# Shaping a minibinder for a PadR-like regulator

A tyrosine, flanked by glycines on the same helix, offers its aromatic ring at this site on a PadR-like family transcriptional regulator from Arcanobacterium haemolyticum. The starting design is a 66-residue minibinder. Every structure and effect on binding described here comes from computation, not experiment.

Target: MRDNRSGKALTETSLLILLAFRQETHGYGAKIVIEERTGGRVKLGMGTLYGAINNMLEKGWIREVSRPSGKINYRITPHGEEQVVRERHRLVELLHLIGSDNGGAR

Starting binder: ESFVARVKRQMEGNPMMIAYKIANRYRREHGYDRAAFRRTLEREGASPEISRLALDFLDEFAAEAQ

Here is the predicted structure of the unmutated complex.
């Protein structure tokens, strides 16, 4: 909470991982979705990915979804969605500042 | 209760996360000695699957530390 309340930006990687887990999937599935969505620009190592997953589990941003098959999937929580919303607002503000020289009615 | 046993119990059914947690703690406390890590995994009774994944994680960590 305290770090979340400081207004710190999410890294691109953290944002992409949270967005991937808007759909229920396992870690490798998230890696593939991120690669596809970024046209191959972002290719996560499994250690980086699982480190992020572990951190997000500890923060309550994602949760495990147990499957009868024994595979563990993950899904974003309402708390994780709050982080995405906060980051979106930060990015919209920055985009506005970048385009502020268009303040005339055009 | 050993760290390996605790992680296995807490993360039952999630071999990737088990392996990640074991390798991550090992590299933070001991570094990247693959042979020493393998001996630790054997001593702690890690399954062949967990051991392979954990060694892969340690190798990846070592490559990233360069």
């Amino acid at each position: 909470m305290r770090d979340n309340r400081s207004g710190k930006a999410l890294t691109e990687t953290s944002l992409l991982i949270l967005l991937a887990f808007r759909q229920e999937t396992h870690g490798y599935g998230a890696k593939i979705v991120i690669e596809e969505r970024t046209g191959g620009r972002v290719k996560l190592g499994m250690g980086t990915l699982y480190g992020a997953i572990n951190n997000m589990l500890e923060k309550g941003w994602i949760r495990e979804v147990s499957r009868p098959s024994g595979k563990i999937n993950y899904r974003i929580t309402p708390h994780g969605e709050e982080q995405v919303v906060r980051e979106r607002h930060r990015l919209v503000e920055l985009l506005h500042l970048i385009g502020s020289d268009n303040g005339g009615a055009r | 209760e050993s760290f390996v046993a605790r992680v296995k119990r807490q993360m039952e059914g999630n071999p990737m996360m088990i392996a990640y947690k074991i390798a991550n703690r090992y590299r933070r406390e001991h570094g990247y000695d693959r042979a020493a890590f393998r001996r630790t995994l054997e001593r702690e009774g890690a399954s062949p699957e967990i051991s392979r994944l954990a060694l892969d994680f340690l190798d990846e960590f070592a490559a990233e530390a360069q």

Each round makes substitutions in the binder and compares the variant with the parent sequence, the best design so far.

## The face against the target helix

Round 1 makes K21->R/F57->K. Binder K21 hydrogen-bonds to target N54, while binder F57 rests against target M46, G47 and Y50. Does predicted binding drop?

Prediction: Yes, it drops steeply, and no reliable pose emerges. Arginine keeps the positive charge, so the likelier problem is a charged lysine replacing a ring on a largely nonpolar patch.

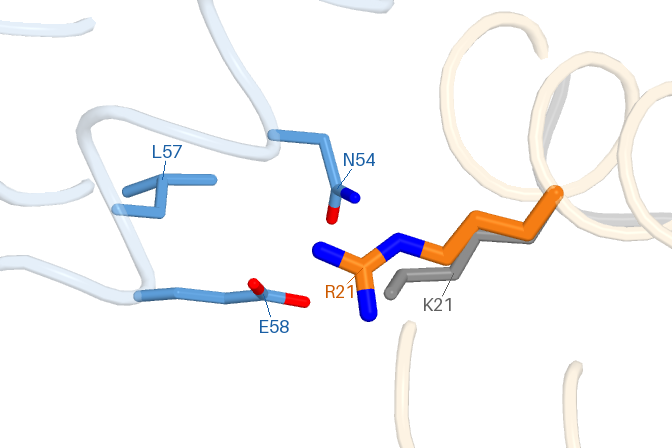
K21->R overlaid on the parent pose near target N54, L57 and E58, with the old side chain gray, the new one orange and target residues blue. The close-ups each come from a single predicted structure, whose polar contacts are dashed; the discussion ignores those that don't recur across predictions.

Round 2 makes N14->W/M17->W/E60->L. Binder N14 touches target I72 and hydrogen-bonds to Y74, and binder M17 lies against target Y50, I53 and N54. Binder E60 touches target G45 and hydrogen-bonds to the backbone of M46 and G47. Briefly, what is the expected effect on binding?

Prediction: It is severely impaired, with no dependable pose. Two tryptophans may crowd the interface, and leucine cannot make glutamate's hydrogen bonds.

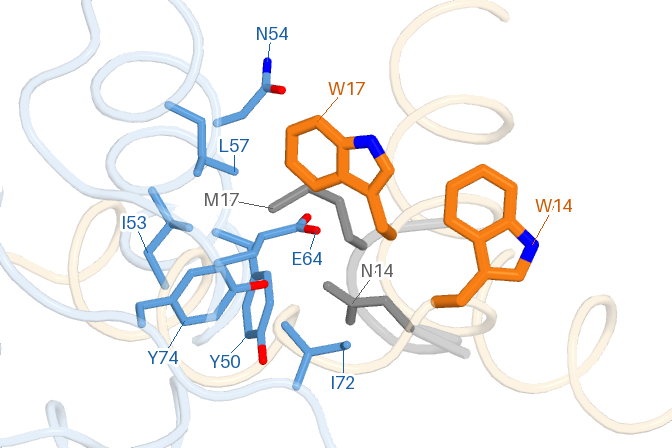
M17->W and N14->W overlaid on the parent pose near target Y50, I53, N54, I72 and Y74.

Round 3 makes M17->S/F57->Q/E60->N, changing both binder residues that flank target Y50 here and the one that bonds to the target backbone. Is modelled binding up, down or flat?

Prediction: Far down, and the binder's placement is uncertain. Serine and glutamine probably give up nonpolar packing, while asparagine is shorter than glutamate and uncharged.

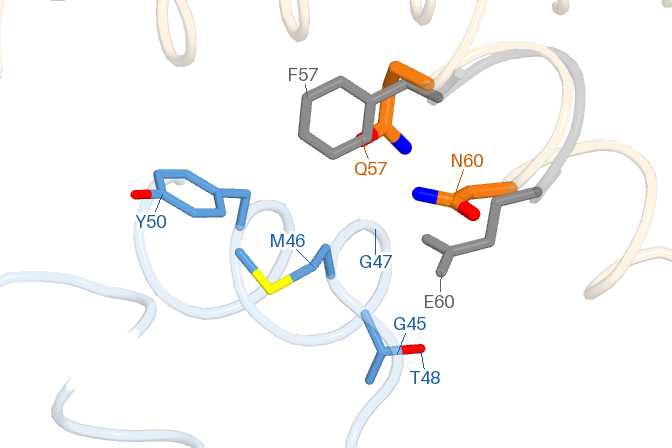
E60->N and F57->Q overlaid on the parent pose near target G45, M46, G47 and Y50.

Round 4 makes M17->P/E60->P/E64->L. Besides M17 and E60, this alters binder E64, which only grazes target T48. Is the variant predicted to be a poorer binder than the parent sequence?

Prediction: Yes, much poorer, without a trustworthy pose. Proline lacks the backbone NH that helices rely on, so it may distort binder helices 2 and 4 as well as removing their contacts.

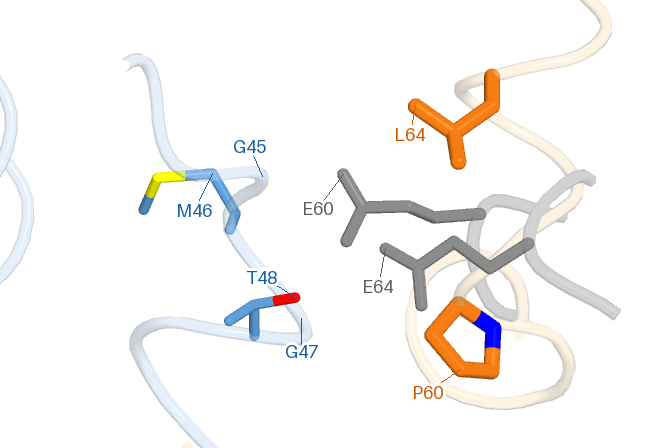
E60->P and E64->L overlaid on the parent pose near target G45, M46, G47 and T48.

Round 5 makes G13->L/M16->Q/Y20->F. Binder G13 brushes target G70 and I72, binder M16 leans on target Y50, and binder Y20 covers target Y50, G51 and N54. Is the variant predicted to bind more strongly?

Prediction: No, it appears to bind far more weakly, and no convincing pose forms. Lost loop flexibility, added polarity beside the target ring or the missing hydroxyl could each contribute.

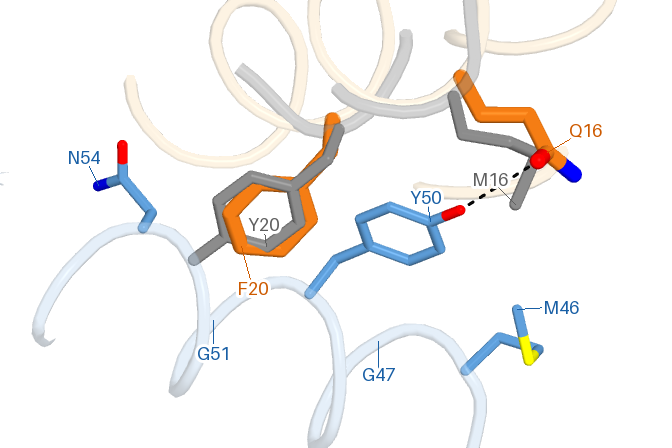
Y20->F and M16->Q near target G47, Y50, G51 and N54.

Round 6 makes M16->L/F57->L/E60->R. Binder M16 and F57 both contact target Y50, and binder E60 meets the target backbone. Should we expect a downgrade?

Prediction: Yes, a large one, with the pose unresolved. The leucines stay nonpolar but change shape. Arginine reverses the charge where the target helix begins, a place whose exposed NH groups generally suit an acidic partner.

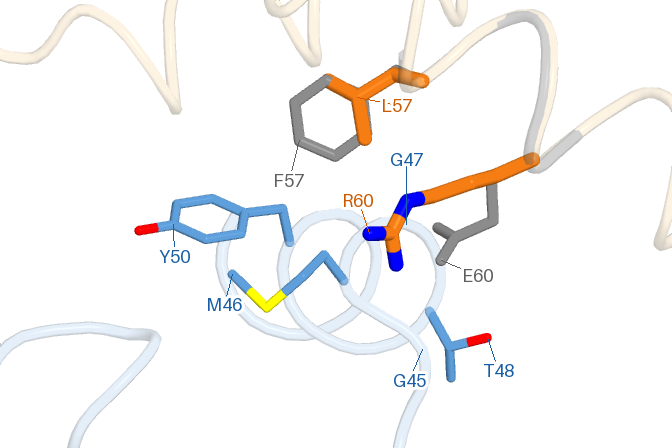
E60->R and F57->L overlaid on the parent pose near target G45, M46, G47 and Y50.

Round 7 makes M16->R/E64->D, at binder positions that lean on target Y50 and skim target T48, respectively. Does computed binding fall?

Prediction: Yes, it falls. Binder R16 still contacts target Y50, while binder D64 makes no lasting contact. Arginine's long stem may partly imitate methionine, but its charge or aspartate's shorter reach may carry a cost.

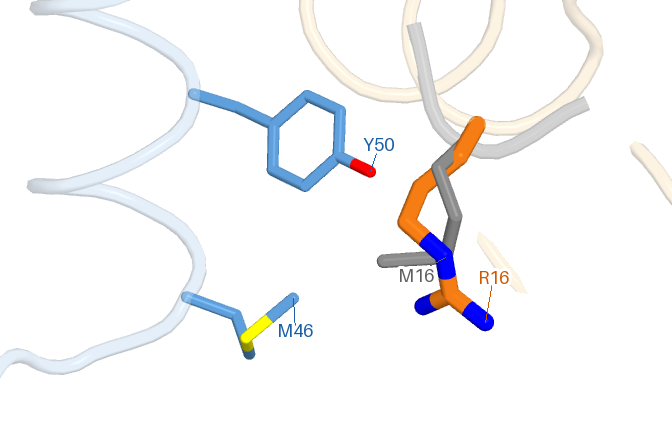
M16->R near target M46 and Y50.

Round 8 makes M16->F/E60->A/E64->D, at the binder's contacts with target Y50, the M46 and G47 backbone, and T48. What should this do to binding?

Prediction: It impairs it greatly, leaving no reliable pose. Since E64->D allowed a pose in round 7, suspicion falls on the rigid phenylalanine or on alanine's inability to replace the hydrogen bonds.

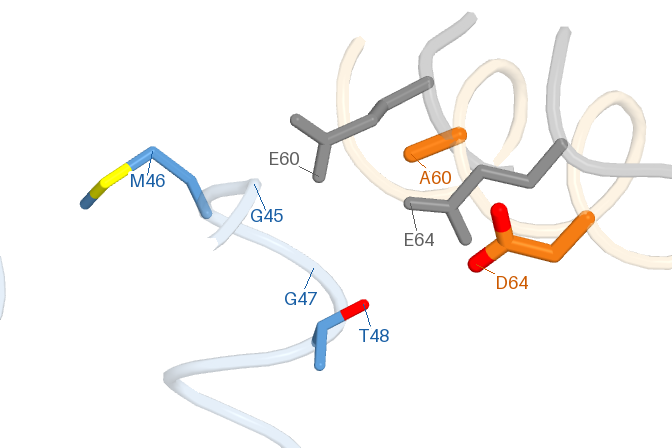
E60->A and E64->D near target G45, M46, G47 and T48.

## The binder's rim and scaffold

Round 9 makes E29->L/A46->V, in binder helix 2 and a binder loop. Neither original residue steadily touches the target. Up, down or flat for predicted binding?

Prediction: Up, and this variant becomes the parent sequence. Neither new residue engages the target either. The more hydrophobic side chains might steady the binder's fold, but the contacts do not explain the gain.

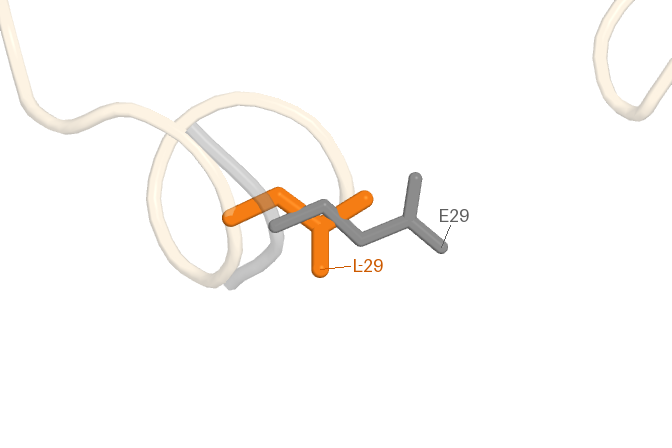
E29->L, with no target residue close enough to draw.

Round 10 makes V4->A/E12->P/D59->E, in binder helix 1, the following loop and helix 4. None holds a lasting target contact. Is this a poorer binder in the model?

Prediction: Yes, it is poorer, so these substitutions are dropped. No target contacts form at these positions. Trimming valine might loosen internal packing, though the cause is unclear.

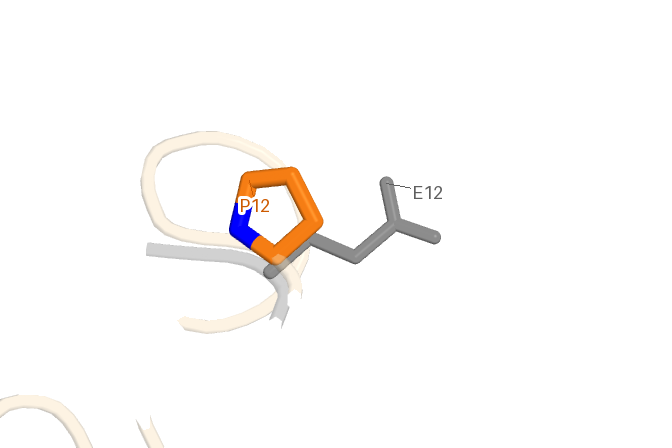
E12->P, with no target residue in view.

Round 11 makes E12->P/R25->H/T40->Y, in that same binder loop and helices 2 and 3, again without steady target contacts. Is stronger binding predicted?

Prediction: Yes, it appears stronger, and all three substitutions carry forward. None gains a target contact, and binder F61 even loses its contact with target G47, so the interface offers no explanation. E12->P occurs in both a loss and a gain, which cautions against judging one substitution by its group's result.

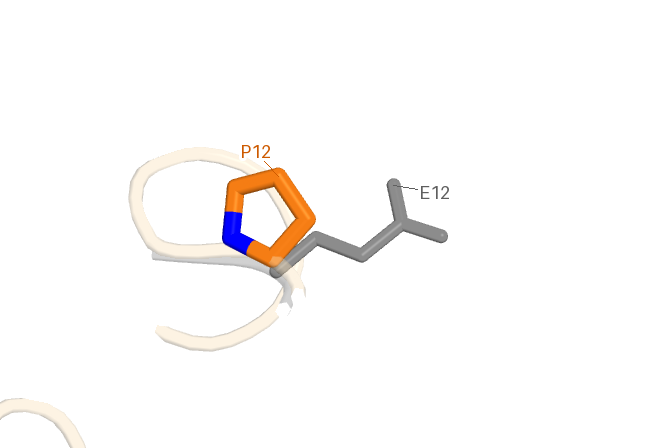
E12->P, too distant for any target residue to appear.

Round 12 makes M11->N/S51->T/L58->F. Binder M11, in a loop, lightly touches target L57 and E64, while binder S51 and L58, in helix 4, have no steady target contact. Should this count as a predicted downgrade?

Prediction: No, an upgrade, and it becomes the parent sequence. None of the new residues keeps a target contact. Asparagine may suit the loop, or phenylalanine may brace helix 4 beside binder F57, but both ideas are conjecture.

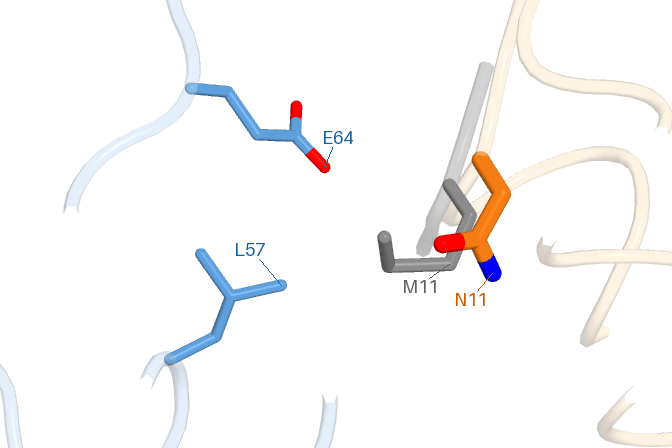
M11->N near target L57 and E64.

## Around target G47, Y50 and N54

Round 13 makes E60->N/F61->S. Binder E60 still bonds to the backbone of target M46 and G47, and binder F61 again rests on target G47. Does modelled binding decline?

Prediction: Yes, sharply. Neither replacement maintains contact with the target. Asparagine probably falls short of the backbone, and serine cannot cover the flat surface that glycine leaves exposed.

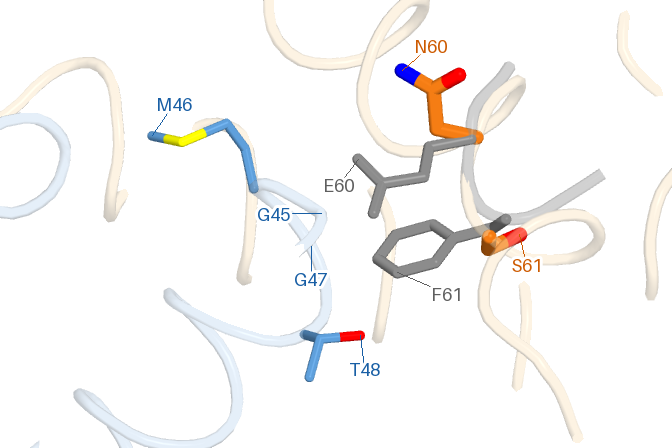
E60->N and F61->S near target G45, M46, G47 and T48.

Round 14 makes M16->W/K21->S. Binder M16 lies on target Y50, while binder K21 now only brushes target N54. In short, how is binding expected to respond?

Prediction: It is badly impaired. Binder W16 touches target M46 as well as Y50, and binder S21 loses contact. The bulky ring may disturb the fit despite its wider reach, though losing lysine could also matter.

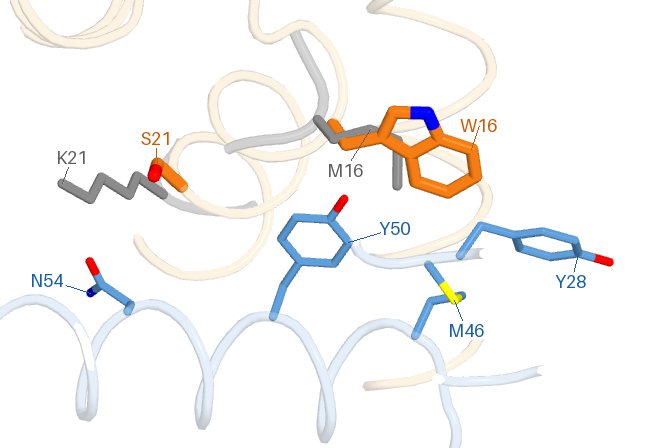
M16->W and K21->S near target Y28, M46, Y50 and N54.

Round 15 makes K21->R/E64->K, at binder positions that just reach target N54 and T48, respectively. Does computed binding go up, go down or stay flat?

Prediction: Down. Yet binder R21 hydrogen-bonds to target N54, and binder K64 to target T48. These contacts do not explain the loss, although exposed hydrogen bonds often gain little because they replace bonds to water.

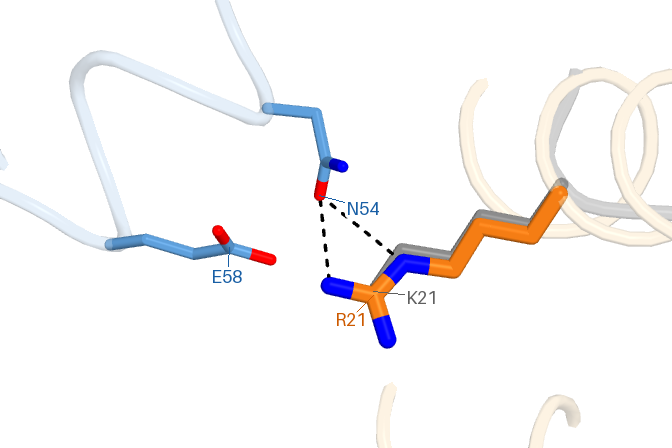
K21->R near target N54 and E58.

Round 16 makes M16->A/Y20->F/F61->V. Binder M16 contacts target Y50, binder Y20 now spans target G47, Y50 and G51, and binder F61 covers target G47. Is the variant expected to bind more poorly than the parent sequence?

Prediction: Yes, far more poorly. Binder A16 still touches target Y50, but binder F20 keeps only target Y50 and G51, and binder V61 loses contact. All three side chains shrink, probably leaving the target helix less well covered.

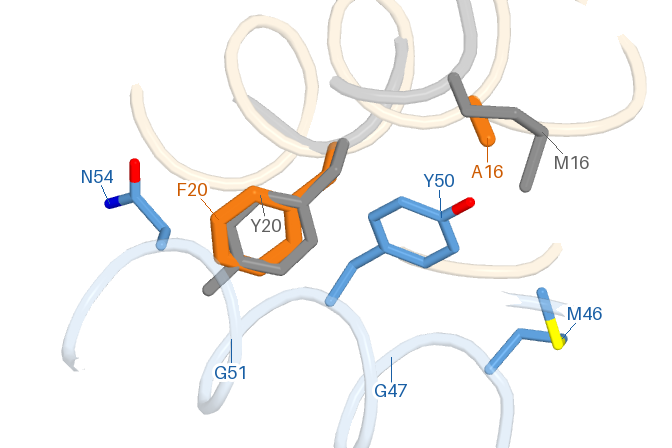
Y20->F and M16->A near target M46, G47, Y50 and G51.

## The whole interface

The best design comes from round 12 and carries M11->N/E12->P/R25->H/E29->L/T40->Y/A46->V/S51->T/L58->F. It is predicted to bind far better than the starting design, with a confidently modelled interface.

Final binder: ESFVARVKRQNPGNPMMIAYKIANHYRRLHGYDRAAFRRYLEREGVSPEITRLALDFFDEFAAEAQ

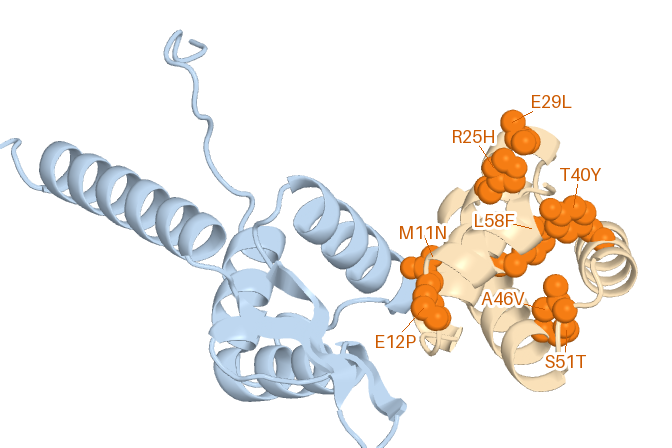
The final complex, with the target pale blue, the binder pale orange and side chains that differ from the start as orange spheres.

The predictions favor surrounding target Y50 with flexible methionines at binder positions 16 and 17 and aromatic rings at 20 and 57. Binder Y20, F57 and F61 also cover target G47. Polar anchors complete the interface: binder E60 bonds to the backbone of target M46 and G47, and binder N14 touches target I72 and bonds to Y74.

The predictions disfavor variants that shrink, enlarge or charge the packing residues, put proline in the contact helices, or replace the acidic anchor. Because substitutions always came in groups, these individual preferences are inferences. Extra hydrogen bonds at the edge bring no predicted gain in the variant that adds them, and every predicted improvement keeps the central side chains while changing residues with little or no target contact.